# Designing a minibinder against a Digenea papain-family peptidase

The binder covers a broad surface of the target: a central strand, the helices around it and several loops, including the start of the chain. The target is a peptidase C1A papain C-terminal domain-containing protein from Digenea, possibly a single domain of it. All structures and outcomes here are computed, and none has been confirmed by experiment.

Target sequence: MGARREEPELRRKRRPTVDHNDWNVEIQSNFDSRKKWPGCKSIATIRDQSRCESSWAFSAVEAMSDRSCIQSGGKQNVELSAVDLLSCCEHCGDGCEGGFPALAWDYWVKEGIVTGSSKENHTGCQPYPFPKCEHHTKEKYPACGEEIYKTPSCENTCQKSYKIPYAQDKHLGKSSYNIDNNEKAIQKEIMKYGPVEANFIVYEDFLNYKSGIYRHITGKLVS

Starting binder, 84 residues: MTAYLQTDDGTVLAELLLGSSSDGKSFSAKAFYRDGKIYLTLSRSELAAILDDADDDDDDDLAALLDFDDDDDDVVFIVSFAPD

A model of the two together, with the target as the first chain:
Amino acid sequence: MGARREEPELRRKRRPTVDHNDWNVEIQSNFDSRKKWPGCKSIATIRDQSRCESSWAFSAVEAMSDRSCIQSGGKQNVELSAVDLLSCCEHCGDGCEGGFPALAWDYWVKEGIVTGSSKENHTGCQPYPFPKCEHHTKEKYPACGEEIYKTPSCENTCQKSYKIPYAQDKHLGKSSYNIDNNEKAIQKEIMKYGPVEANFIVYEDFLNYKSGIYRHITGKLVS
Amino acid sequence: MTAYLQTDDGTVLAELLLGSSSDGKSFSAKAFYRDGKIYLTLSRSELAAILDDADDDDDDDLAALLDFDDDDDDVVFIVSFAPD
């Protein structure tokens, strides 16, 4: 499935957990992240991982790109490379076979992540190497194969058309922390700092869906 | 939290049960906030990976939902917290 969960005591040891209880702000029912930061177009964009089970890395670089743009006031509107993260963070997990979302954020703070677009756009230091594919229908893209792609080797070089050296193209995060798993803490975080990465579990009865509201996900949000 | 499968225009197509790690498969998604709700956005590839893990006839129902949204490649879930 692409994401792995840390043991709770290890998670609390590795980084702080924020609940925003000290921030006395009214939760805004009319807030929209895309409208709050209109200069950060990445907020509305979701990348395609293709036949690589790497949601742990894709969701991370998507949120990291959004938050970089937000924190810079729109000056850093860059696409952070999913393949740099998923192939080079060896301790984060097993690349296309899954990894730990929270360790991706720690890696961003410690090592940084270079730029890189989708394969189709082929911009930045390390574009994604796998093409988009259709999983159930053939519409815009070729049908997906049945097998998961092999995790790419970690490369410390940029594509030839990109002139900035790999080490200089690293964009670093400032801090990593967990968000307490409660609605107000999550809402306050998103309202102030932008989109987050959430980790969710799909139960075996997911495909027995019926109309109505289903209960509880035990999501882990990482900023 | 309860997740909803929605189109970009906010039409609710399905509601999803997401839960603890002990009994299921885990995934990550970017979450954003809109109009009092936390939304999860998944690409078609991420949703397809979830379907393939089920390994069951239920693929057909969700595949029909994916074909419904031809205007956009993204699928959005609404996250709701149930009261204790």

The starting design has no reliable modelled placement on the target. Each variant is built from the parent sequence, the best design so far, and compared with it. Substitutions always refer to the binder.

## Binder strands and surrounding loops

In comparison to the parent sequence, the binder carrying L17M, S28T and L66F shows essentially no change in predicted affinity. These are conservative swaps in the second strand, third strand and second helix. Neither design settles on the target, so there are no contacts to compare, and the parent stays.

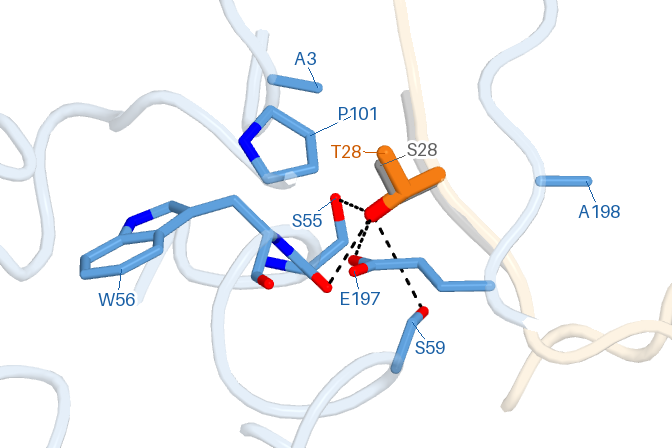
S28T near target S55, S59 and E197, with the old side chain gray, the new one orange and target residues blue. The close-ups each come from a single predicted structure, whose polar contacts are dashed; the text follows the consensus of the predictions, so the two can differ.

The A3Q, D74Y variant is set against the parent sequence, and its predicted binding is superior. The binder now takes a defined position. Its loop residue Y74 rests against target I46 and hydrogen bonds to the backbone of target G219, while Q3, in the first strand, makes no consistent contact. Tyrosine plausibly suits a nonpolar neighbor better than aspartate, though its effect is not isolated. Both substitutions are carried forward.

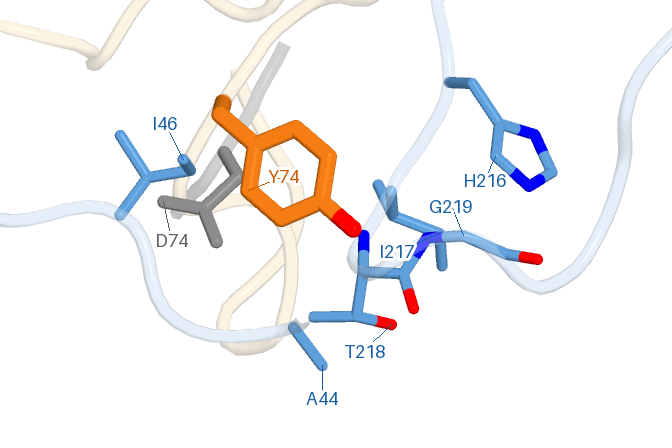
D74Y with target A44, I46 and G219.

Looking at E15P, L62I and D71V, the predicted binding verdict is unfavorable. Binder position 15, in the second strand, moves from target Y203 to Y209. Position 62 still meets target H136, and position 71 has no steady partner. Binder S26 and S45 lose their packing against target R5 and Q49. Proline lacks a backbone NH and may distort the strand. The parent is kept.

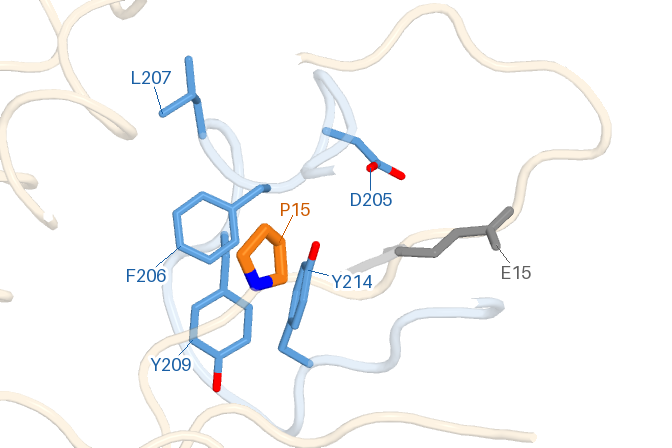
E15P near target F206 and Y209, with the old binder overlaid on the new pose.

G19A with S20D leaves an about equally good binder in the prediction. Loop position 19 has no consistent contact before or after, and position 20 gives up only a glancing touch on target Y203. The loop seems little engaged in this parent, which is retained.

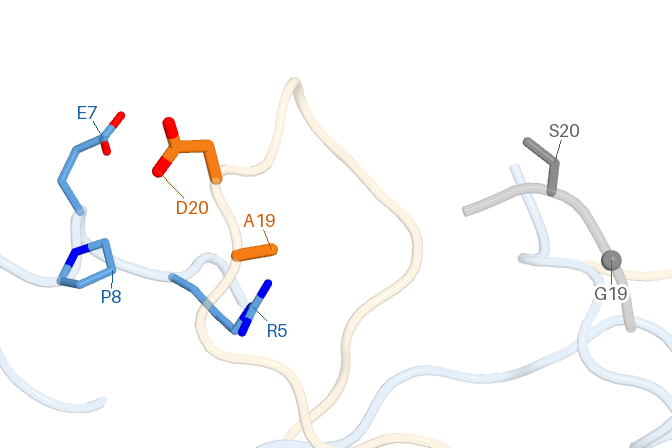
G19A and S20D near target R5, E7 and P8, with the old binder overlaid on the new pose.

## The third strand and first helix

Relative to the parent sequence, the binder carrying A29M, L47E and A48L shows a large loss of predicted affinity. It no longer docks reliably and is dropped. In the parent, binder A29 pairs its backbone with target A198, hydrogen bonds to target S59 and lies against target F200. In the first helix, binder L47 grazes target F206 and A48 meets target H135. Larger side chains may not fit where the alanines sit, and glutamate is a poor partner for an aromatic ring.

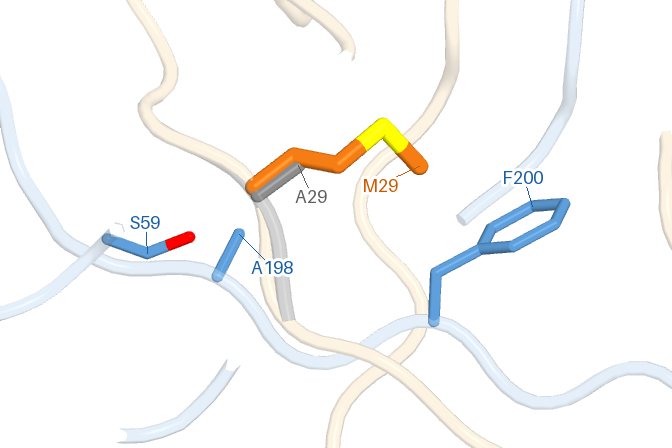
A29M with target S59, A198 and F200.

Set against the parent sequence, the S26P, S45N, Y74D variant has inferior predicted binding. It too loses a defined placement and is discarded. Binder S26 had backbone bonds to target G2 and A3 and a hydrogen bond to target N199, a role proline is ill equipped to fill. Binder S45 had bonded to target D48 and S50, and Y74D removes the ring from target I46. Any of these could contribute.

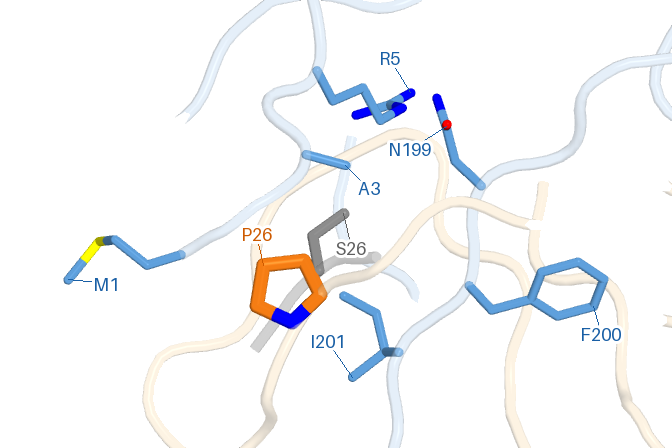
S26P with target A3, R5 and N199.

## The second strand and outlying contacts

For G10I, E15Y and S20V, the predicted binding verdict is neutral. The binder shifts: its I10 reaches target F200 and N181, while position 15 leaves target Y203 for target R15, A102, Y177 and N178. Binder F32, L51 and A54 come away from target P195, F206 and L207. The gains and losses appear to cancel, and the parent stands.

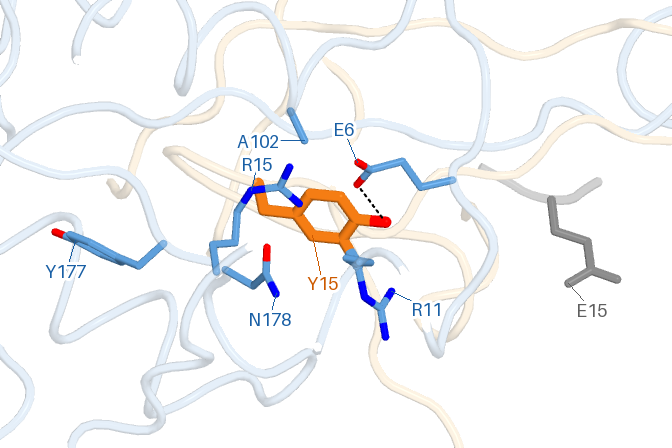
E15Y with target R15, A102, Y177 and N178, the old binder overlaid on the new pose.

L16M, D67Y and F81Y leave a weaker predicted binder. No dependable placement remains, and the variant is rejected. Binder L16 had no consistent contact and D67 only brushed target T137, but F81, in the fifth strand, lay against target N182, E183 and I186. An added hydroxyl may fit poorly there, although the three changes cannot be separated.

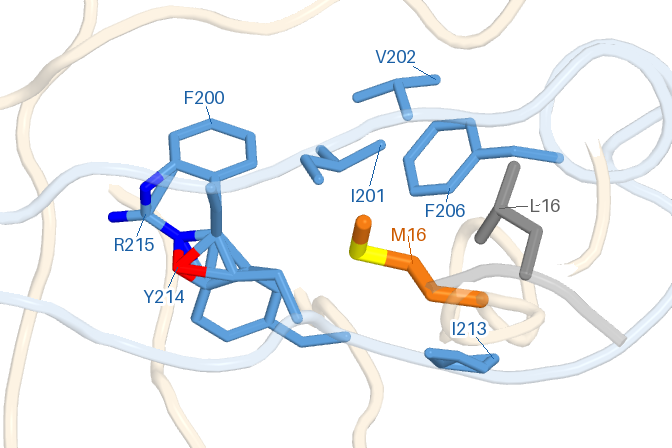
L16M near target F200, V202 and F206.

Compared with the parent sequence, the binder carrying G10E, L13M and D67K shows about the same predicted affinity. The binder again shifts, and its previously unengaged position 13 meets target A102 and W105. Binder E10 and K67 only skim target Q71 and E139. The new nonpolar contact brings no net benefit, so nothing is carried forward.

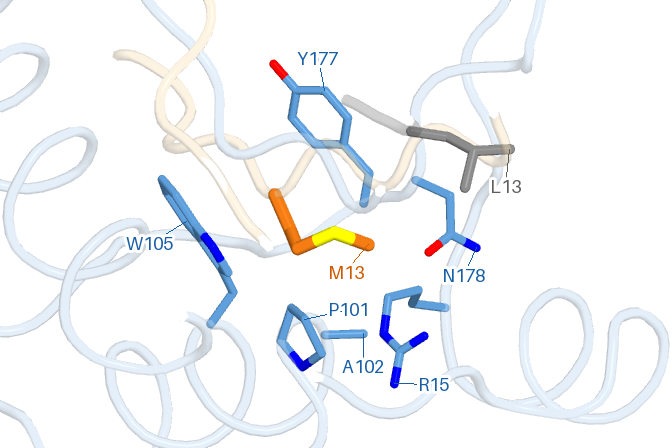
L13M with target A102 and W105, the old binder overlaid on the new pose.

The G36L, L51E, D72I variant is set against the parent sequence, and its predicted binding is far inferior. It finds no reliable position and is abandoned. Binder G36 had a backbone bond to target Q187, in a loop that may need glycine's flexibility. L51E puts a charge where leucine covered target F206 and L207, which is likely costly. Binder D72 had no steady contact to lose.

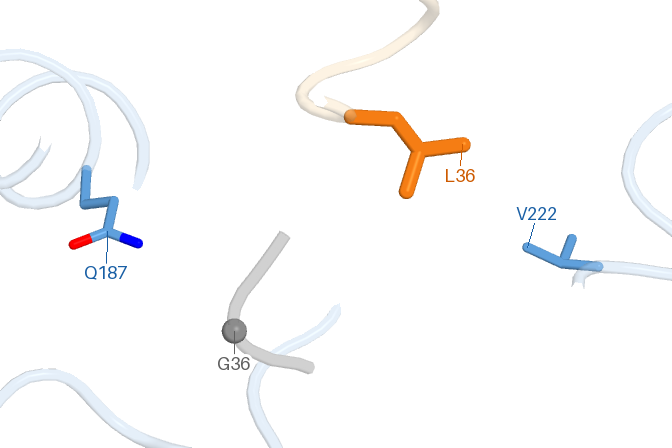
G36L near target Q187 and V222, with the variant overlaid on the earlier design's pose.

## Along the target's central strand

Looking at S28N, F32I and T41M, the predicted binding verdict is favorable. Binder N28 keeps serine's backbone bonds to target S55 and S59, adds packing on target W56, and trades a hydrogen bond to target E197 for one to the A198 backbone. Binder I32 touches target S33 and R34 as well as P195. In the fourth strand, binder M41 reaches target A44 in addition to I46. Each seems to fill its site more fully, and all three enter the parent sequence.

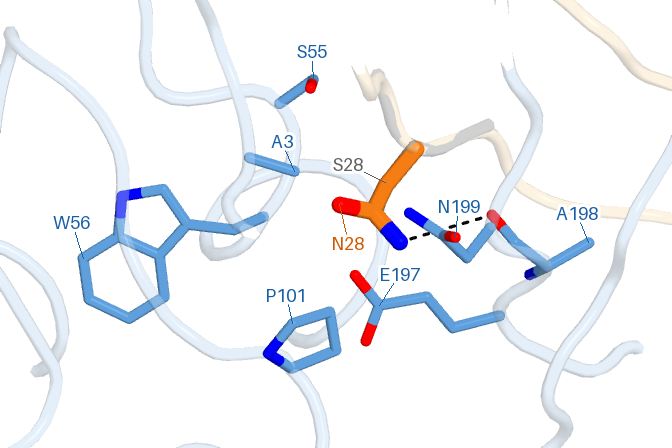
S28N with target S55, W56, E197 and A198.

K30I with L66F leaves a much weaker predicted binder. Binder K30 forms a salt bridge with target D66 and hydrogen bonds to the backbone of target S42, I43 and T45. Isoleucine keeps nonpolar contact with target E62 and P195 but cannot replace those bonds. Binder position 66 also loses its contact with target H136. The lysine is the likelier cause, though it is not changed alone. The parent is kept.

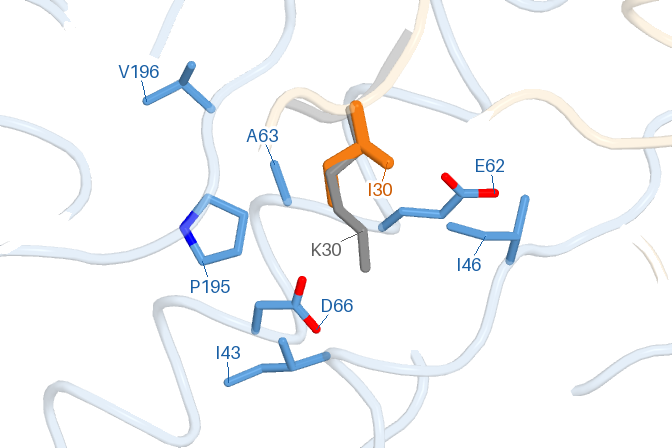
K30I with target I43, E62, D66 and P195.

In comparison to the parent sequence, the binder carrying E15R, L17G and S22G shows a gain in predicted affinity. Binder positions 15 and 17 have no consistent contacts in this parent. Now R15 pairs its backbone with target Y203 and forms a salt bridge with target D205, where glutamate would tend to be repelled. Binder G17 and G19 pair with target I201 and N199, perhaps because removing the leucine lets the backbones approach. Binder G22 only grazes target I201. Although binder K25 and S26 lose backbone bonds, all three substitutions are adopted.

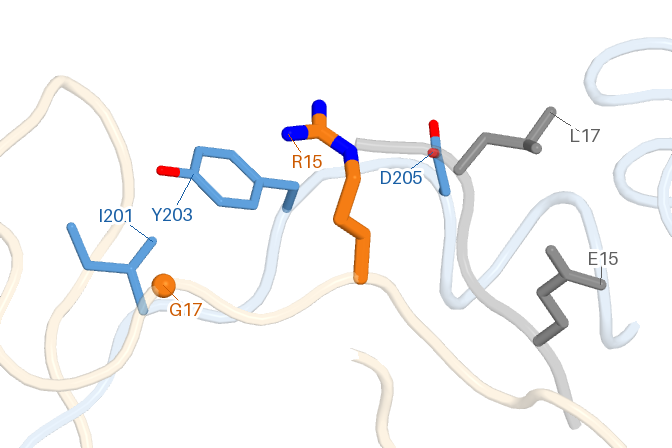
E15R and L17G with target I201, Y203 and D205, the old binder overlaid on the new pose.

Against the parent sequence, the N28S, D35F, D58N variant has inferior predicted binding. Serine at binder position 28 bonds to target S55, S59 and E197 but gives up target W56 and N199. Binder F35 keeps its backbone pairing with target F31 but lacks aspartate's additional bond there, and neighboring G36 loses its bond to target Q187. Binder position 58 stays unengaged. The result fits a preference for N28 without proving it, and the parent stays.

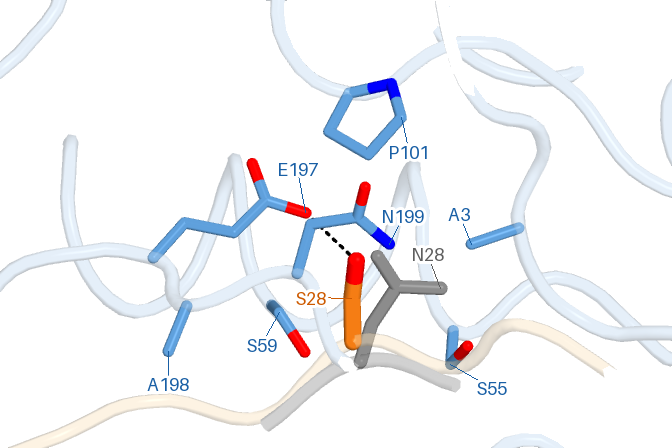
N28S with target S55, S59, E197 and N199.

## Loops around the interface

For T11E, S21D and S45D, the predicted binding verdict is favorable. Binder D21 replaces a faint touch on target I201 with a backbone bond to target R5 and packing on P8. Binder D45 adds a hydrogen bond to its contact with target H135, a natural partner for a carboxylate. Binder position 11 leaves target Y209, while V12 and R15 settle against target F206 and L18 against F200. The gain may be shared among these changes, and all three substitutions are carried forward.

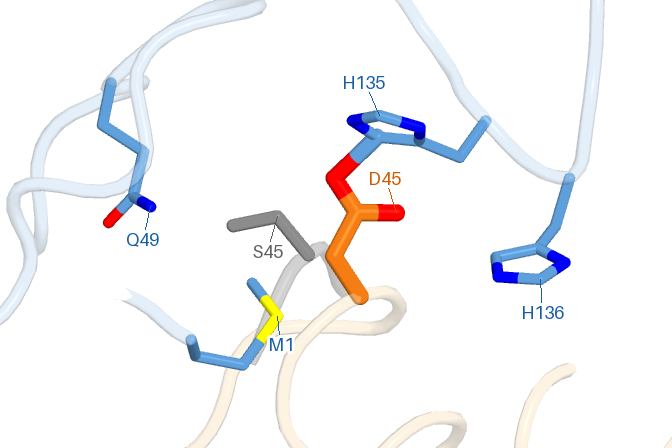
S45D with target Q49, H135 and H136.

L18A, G19A and D55F leave a far weaker predicted binder. Binder L18 had covered target F200 and made a backbone bond to target N181, whereas alanine makes only marginal contacts. Binder position 19 loses its pairing with target N199, and F55 finds no partner. G19A was tolerated earlier, before that pairing formed, so the damage may come from the new context, the missing leucine or both. The variant is dropped.

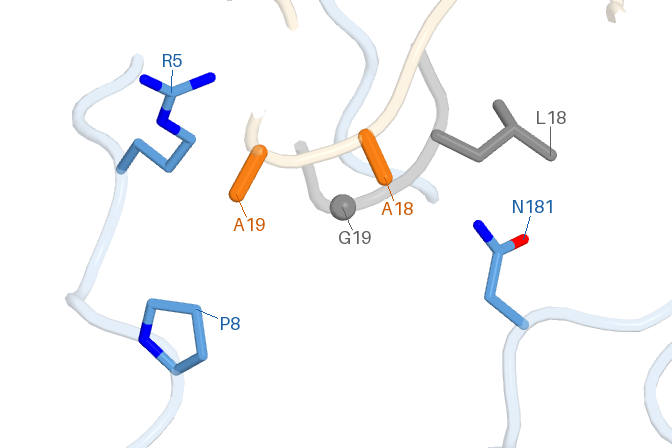
L18A and G19A near target R5, P8 and N181, with the old binder overlaid on the new pose.

Compared with the parent sequence, the binder carrying S43T, D53V and Y74T shows a loss of predicted affinity. Binder T43 packs more fully on target I46, and V53 gains target V202 and E204. Binder T74 still touches target I46 but loses tyrosine's hydrogen bonds to target R34 and the A44 backbone, probably because it is too short. The added contacts do not appear to compensate, and the parent is retained.

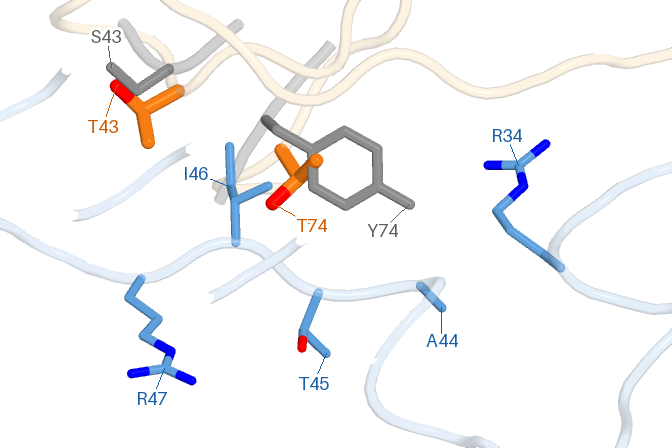
Y74T and S43T with target R34, A44 and I46.

The D23W, R34W, F81L variant is set against the parent sequence, and its predicted binding is far inferior. The binder shifts. Its W23 meets target Y203, which aspartate only brushed, and W34 stays on target D32 while removing a like-charge approach to target R34. However, binder L81 keeps target E183 but loses I186, and binder R15 loses its pairing with target Y203 and its contact with F206. Two bulky rings, or the smaller residue at 81, may unseat the strands. The variant is rejected.

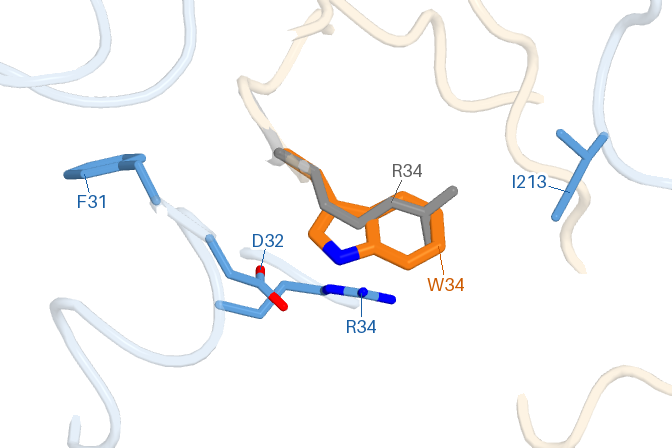
R34W with target F31, D32 and R34.

## The resulting design

The best design carries A3Q, T11E, E15R, L17G, S21D, S22G, S28N, F32I, T41M, S45D and D74Y. Its predicted binding is far better than that of the start, and its interface is modelled with confidence.

Final sequence: MTQYLQTDDGEVLARLGLGSDGDGKSFNAKAIYRDGKIYLMLSRDELAAILDDADDDDDDDLAALLDFDDDDDYVVFIVSFAPD

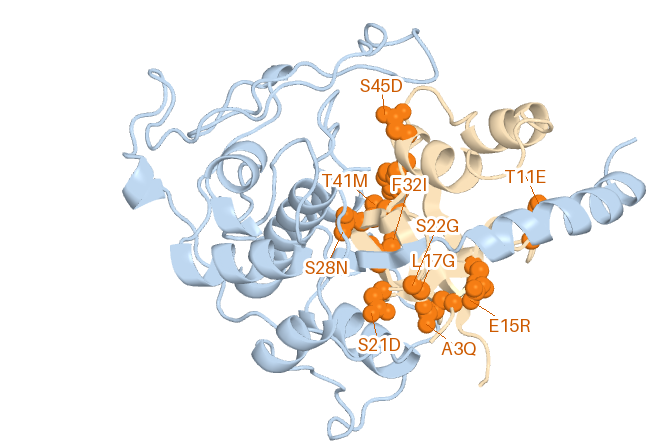
The final complex, with the target pale blue, the binder pale orange and side chains that differ from the start as orange spheres.

## What this target wants

The predictions favor backbone pairing along target V196 to Y203, supplied by binder positions 15, 17, 19, 25, 27, 29 and 31. Small residues at binder 17, 19 and 29 appear to allow this close approach. Nonpolar cover comes from binder L16, L18, F27, L40 and I50 around target F200, from Y4 and V12 on target F206, and from Y33, I38 and F81 on the helix running from target E183 to M191.

The favored polar side chains each have a specific partner. Binder K30 meets target D66 and nearby backbone, R15 meets target D205, N28 meets target S55 and N199, and D45 meets target H135. Binder Y74 combines packing on target I46 with hydrogen bonds to target R34 and A44.

The predictions disfavor variants with proline in the pairing strands, extra bulk at binder 29 or 36, glutamate at 47 or 51, or replacements for L18, K30, Y74 or F81. Because substitutions always came in groups, these position-level preferences are inferences. A new contact is not enough in itself, especially when it displaces the strand pairing or the packing around it.